# Editing a Nanobody Against Thioredoxin

The target is thioredoxin from Desulfohalobiaceae: MRTGEHGAEIKDLIASGVTLLDFSASWCGPCKAVEPVIEQLSQSYAGKAVIKKIDIDQHRDLAVQMGIQSVPTLIVFKDGQEKKRLIGAQSKDALQKALDAALS

The starting nanobody, numbered sequentially along its chain, is: QVQLQESGGGLVQPGGSLRLSCAASGSSIRGQVVGWYRQAPGKQREPVAISPSVDNLRYAEPVKGRFTISRDNAQNKVYLQMNSLKPEDTAVYYCWLYTESTGRISWGQGTQVTVSS

Every structure and binding effect described here is computed, not measured.

## Y98->S

The Y98->S mutant, altered in CDR3, is predicted to bind more weakly than the starting nanobody, which is the first baseline. Serine keeps a hydroxyl but gives up the aromatic ring. Neither design settles into a reliable pose, so contacts cannot explain the loss.

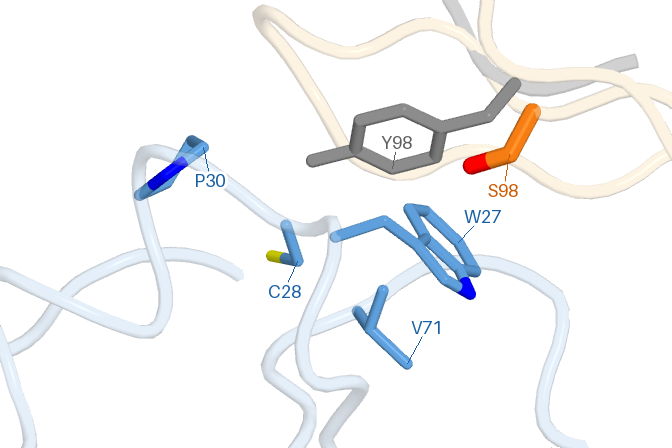
Y98->S near target W27, C28, P30 and V71, with the old side chain gray, the new one orange and target residues blue. Each close-up shows one of several predicted models, with close polar atoms joined by dashes; the text goes by what most predictions agree on, which may be fewer bonds.

## Y98->D

With Y98->D, predicted target engagement is reduced relative to the baseline. A short, negatively charged side chain replaces the ring, and again there is no dependable pose to interpret. The baseline keeps Y98.

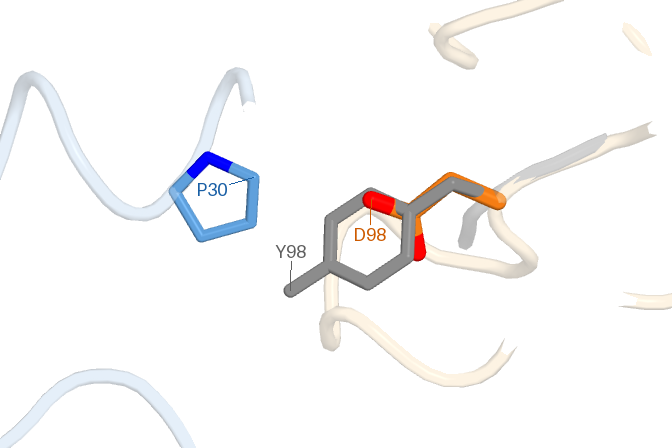
Y98->D near target P30, with the old binder laid onto the new pose.

## I105->N

The computed effect of I105->N, also in CDR3, is essentially neutral. Where isoleucine has no assignable partner, the polar asparagine rests against target E9 and hydrogen-bonds to it. This contact brings no evident advantage, and the edit is dropped.

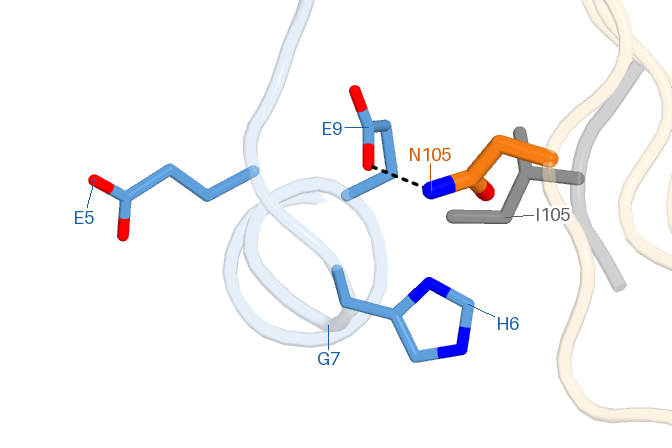
I105->N near target E5, H6, G7 and E9, with the old binder laid onto the new pose.

## I105->R

Set against the baseline, the I105->R mutant is expected to bind more weakly. A compact hydrophobic side chain becomes long and positively charged, but the binder's placement is too uncertain to suggest a cause. I105 stays.

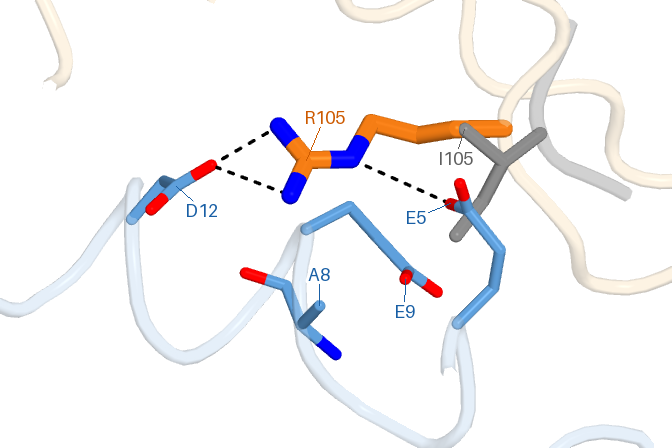
I105->R near target E5, A8, E9 and D12, with the old binder laid onto the new pose.

## V33->P, G103->W, R104->Y and I105->L

Combining V33->P in CDR1 with G103->W, R104->Y and I105->L in CDR3 greatly improves predicted engagement. A defined pose appears where the baseline has none. Binder P33 and L105 lie against target W27, and binder Y104 against target Q69. The new W103 spreads across target P30, I87 and G88.

CDR3 also forms two hydrogen bonds between main chains, from binder W103 to target V71 and from binder L105 to target Q69. Nonpolar side chains covering the target's tryptophan and proline plausibly complement this backbone pairing, although no single edit can be credited. The mutant becomes the baseline.

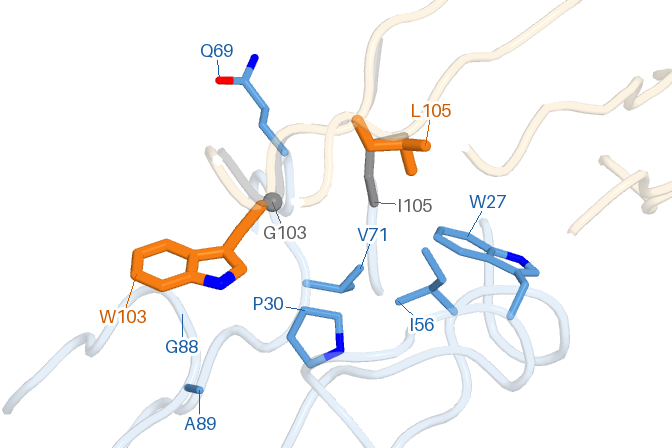
G103->W and I105->L among target W27, P30, Q69, V71 and G88.

## L105->I

L105->I, which restores the original residue, has a favorable predicted effect on binding. Isoleucine retains leucine's contact with target W27 and its backbone bond to Q69, and adds packing against target Q69 and V71. Elsewhere, binder W107 loses contact with target R60.

The two side chains are isomers, so the gain probably reflects shape, with branching close to the backbone better suited to this site. Leucine was evidently not needed for the preceding improvement. I105 is carried forward.

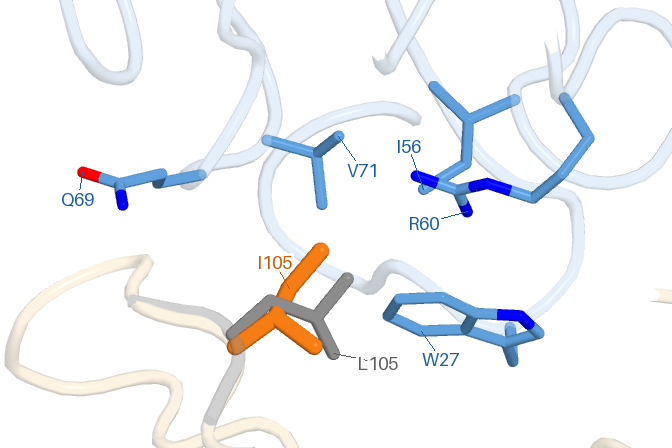
L105->I among target W27, I56, R60, Q69 and V71.

## R58->E

The R58->E mutant, a charge reversal in CDR2, is predicted to bind about as well as the baseline. Arginine hydrogen-bonds to S26 in a target loop, whereas glutamate only grazes it. The bond seems to be worth little, perhaps because water can replace it. The baseline keeps R58.

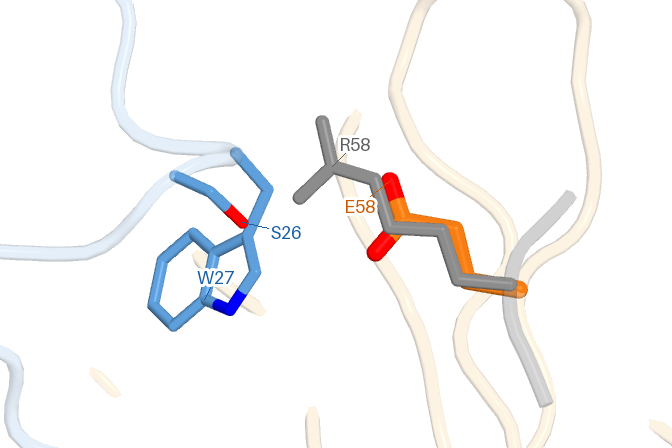
R58->E beside target S26 and W27.

## W96->L

W96->L in CDR3 improves modelled engagement over the baseline. Both residues sit against target W27, and the contacts change elsewhere. Y37, in the binder's framework, gains a hydrogen bond to target W27 and packing against D57, while losing its contact with R60.

One reading is that the smaller leucine preserves a nonpolar surface for W27 while letting the framework settle more favorably. L96 joins the baseline.

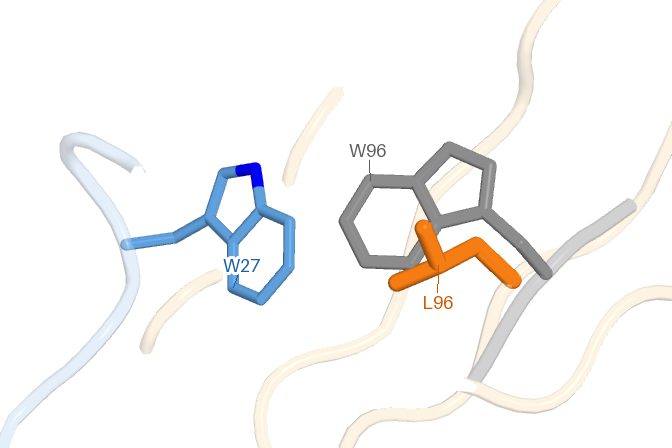
W96->L beside target W27.

## P52->F, R58->V, Y104->K and I105->T

The joint predicted effect of P52->F and R58->V in CDR2 with Y104->K and I105->T in CDR3 is strongly unfavorable. In the baseline, P52 meets target W27, R58 bonds to target S26, Y104 leans on target Q69, and I105 fits against target W27, Q69, S70 and V71. The mutant has no trustworthy pose.

Extra bulk at 52 or added polarity at 105 could disturb the packing around W27, but the four edits cannot be separated. None is kept.

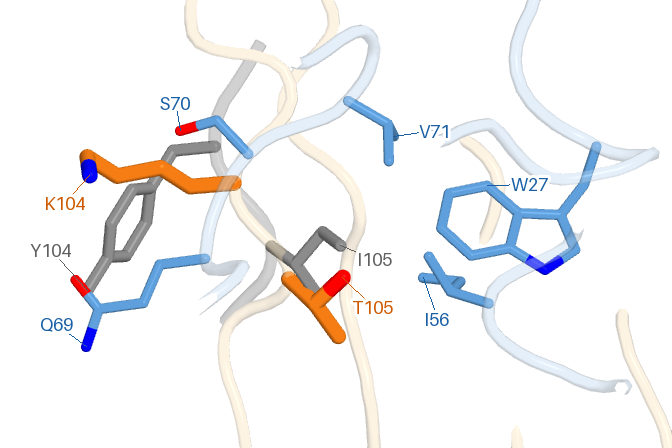
I105->T and Y104->K near target W27, Q69, S70 and V71, with the mutant laid onto the baseline pose.

## R58->S

The R58->S mutant and the baseline are expected to bind about equally. The short serine loses the hydrogen bond to target S26 and finds no lasting partner. With positive, negative and small neutral residues all faring alike, binder position 58 appears peripheral. The baseline is unchanged.

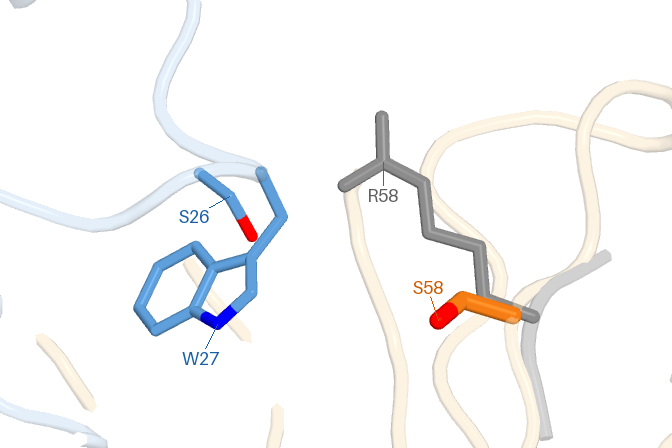
R58->S beside target S26 and W27.

## V34->A, R58->K, W103->G and Y104->R

Predicted engagement falls when V34->A in CDR1 accompanies R58->K, W103->G and Y104->R. Binder position 34 has no persistent target contact before or after, and K58 loses the bond to target S26. G103 keeps the backbone bond to target V71 but surrenders the packing against P30, I87 and G88. R104 hydrogen-bonds to target Q69 in place of tyrosine's packing, and binder V54 replaces P52 against target W27.

Losing the broad tryptophan surface is a plausible cause, though this mutant does not isolate it. The edits are discarded.

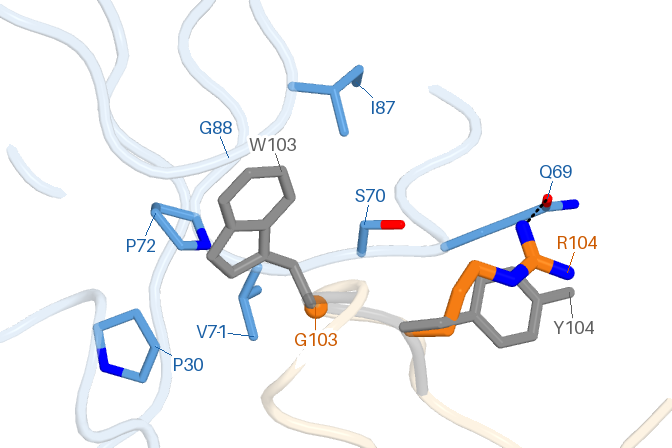
W103->G and Y104->R among target P30, Q69, V71, I87 and G88.

## Y98->L

Y98->L has a strongly unfavorable computed effect on binding. In the present baseline, tyrosine nestles against target W27, C28, P30 and V71 and hydrogen-bonds to the V71 backbone. With leucine, the binder no longer adopts a well-defined pose.

Hydrophobicity alone seems insufficient here, since leucine offers neither a flat ring nor a hydroxyl. Y98 is retained.

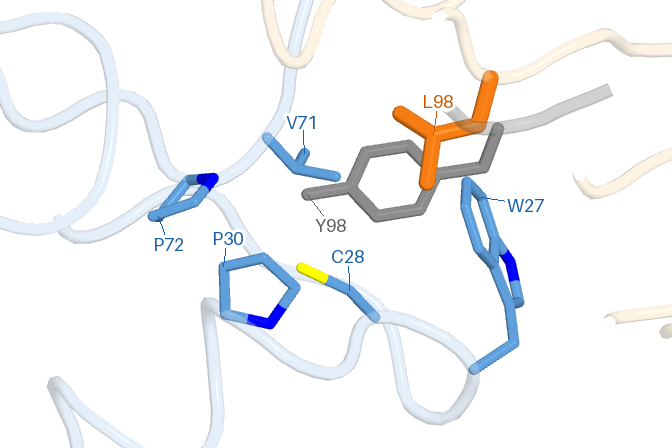
Y98->L among target W27, C28, P30, V71 and P72.

## Y98->H

Compared with the baseline, the Y98->H mutant is predicted to bind far more weakly. Histidine merely brushes target P30, losing tyrosine's broad packing and its bond to target V71. Binder R45 also comes close to target R60, a potentially repulsive pairing of positive charges.

Although aromatic and able to hydrogen-bond, histidine is probably too short and polar to stand in for tyrosine. The edit is dropped.

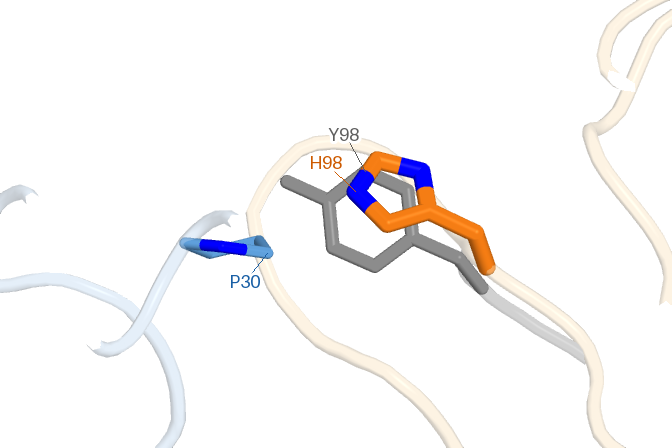
Y98->H near target P30, with the old binder laid onto the new pose.

## R58->Q, Y98->N, Y104->S and I105->M

Together, R58->Q, Y98->N, Y104->S and I105->M sharply reduce predicted engagement. The replaced side chains supply the bond to target S26 and much of the packing around target W27, P30 and Q69 to V71. The mutant cannot be placed with confidence.

The single edits at 58 and 98 make the loss of Y98 a likelier cause than the loss of R58, but the changes at 104 and 105 may contribute. The baseline stands.

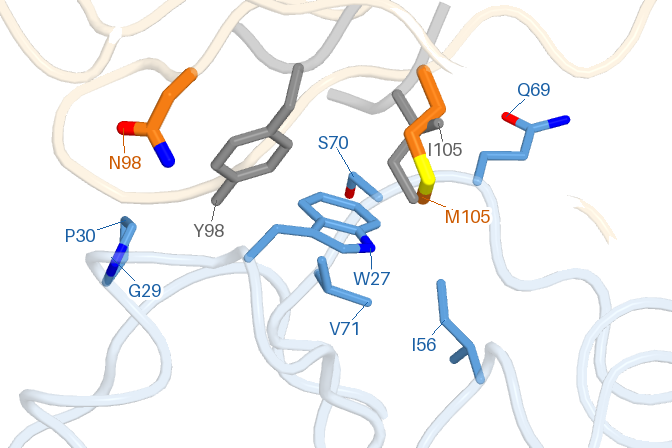
I105->M and Y98->N among target W27, P30, Q69, S70 and V71.

## P33->S, I50->F, L96->I and E100->M

The modelled effect of P33->S, I50->F, L96->I and E100->M, spread over all three CDRs, is strongly unfavorable. Serine at 33 makes only glancing contact with target W27, where proline packs against it. Binder positions 50 and 96 still meet W27, and position 100 still meets target P30.

These modest contact changes do not explain so large a loss or identify the edit responsible. All four are set aside.

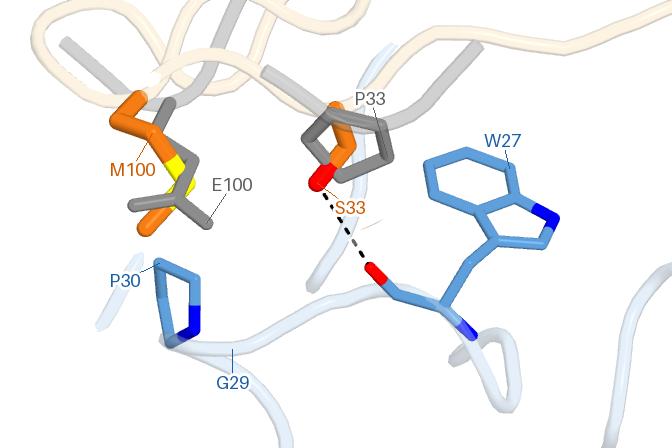
E100->M and P33->S near target W27, G29 and P30.

## Y98->R

The Y98->R mutant is expected to bind far more weakly than the baseline. Tyrosine's contacts with target W27, C28, P30 and V71 give way to an uncertain pose. Arginine has length and hydrogen-bond donors, but it is flexible and charged, and like the other replacements it presumably cannot reproduce a rigid ring tipped with a hydroxyl. Y98 stays.

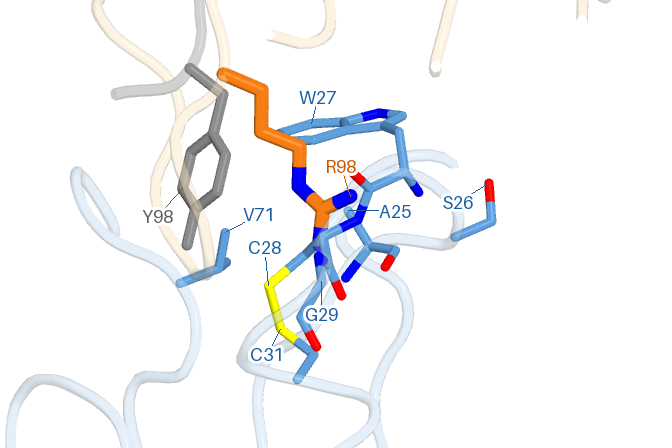
Y98->R near target W27, C28, C31 and V71, with the mutant laid onto the baseline pose.

## L96->K

L96->K greatly reduces predicted engagement relative to the baseline. Leucine rests on target W27, whereas the lysine mutant has no reliable placement. Since both tryptophan and leucine support a defined complex, the likely difficulty is burying a charge in nonpolar surroundings. L96 is retained.

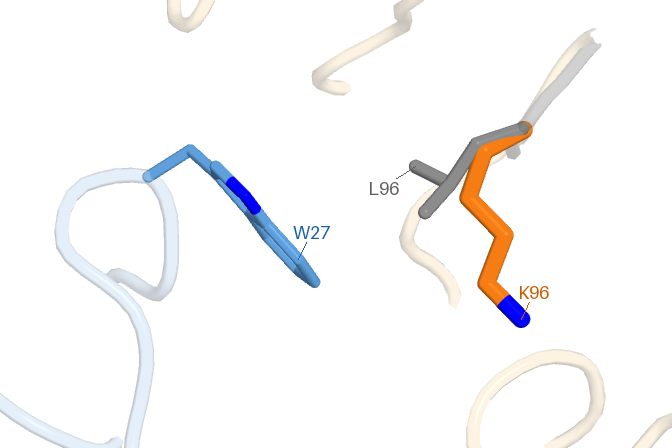
L96->K beside target W27, with the mutant laid onto the baseline pose.

## The resulting design

The best design overall carries V33->P, W96->L, G103->W and R104->Y, with position 105 returned to isoleucine. It has a confidently modelled interface and is predicted to bind far better than the starting nanobody.

Its sequence is: QVQLQESGGGLVQPGGSLRLSCAASGSSIRGQPVGWYRQAPGKQREPVAISPSVDNLRYAEPVKGRFTISRDNAQNKVYLQMNSLKPEDTAVYYCLLYTESTWYISWGQGTQVTVSS

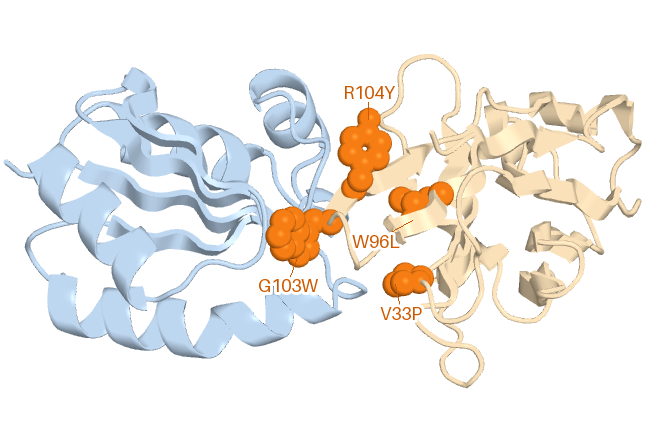
The whole final complex, with the target pale blue, the binder pale orange and side chains that differ from the start as orange spheres.

## What this target wants from a binder

The predictions favor a nonpolar cradle for target W27, formed by binder P33, I50, P52, L96, Y98 and I105. Fit appears to matter more than size, since leucine is preferred to tryptophan at 96 and isoleucine to leucine at 105. Tyrosine at 98 is the clearest preference, combining ring packing with a hydrogen bond to the backbone of target V71.

The favored CDR3 also pairs its backbone with target Q69 and V71, lays a large aromatic residue at 103 across target P30, I87 and G88, and sets Y104 against Q69. The evidence for P33, W103 and Y104 comes only from combined edits. Binder E100 adds contact with target P30, and framework Y37, Q44 and P47 meet the target helix bearing D57 and D61, although their individual worth is untested. Position 58 tolerates quite different polar residues.

The predictions argue against replacing Y98, whether with a small, aliphatic or charged residue or with histidine, and against putting lysine at 96. More tentatively, they disfavor stripping the aromatic side chains from 103 and 104 or reshaping several of the binder residues around target W27 at once.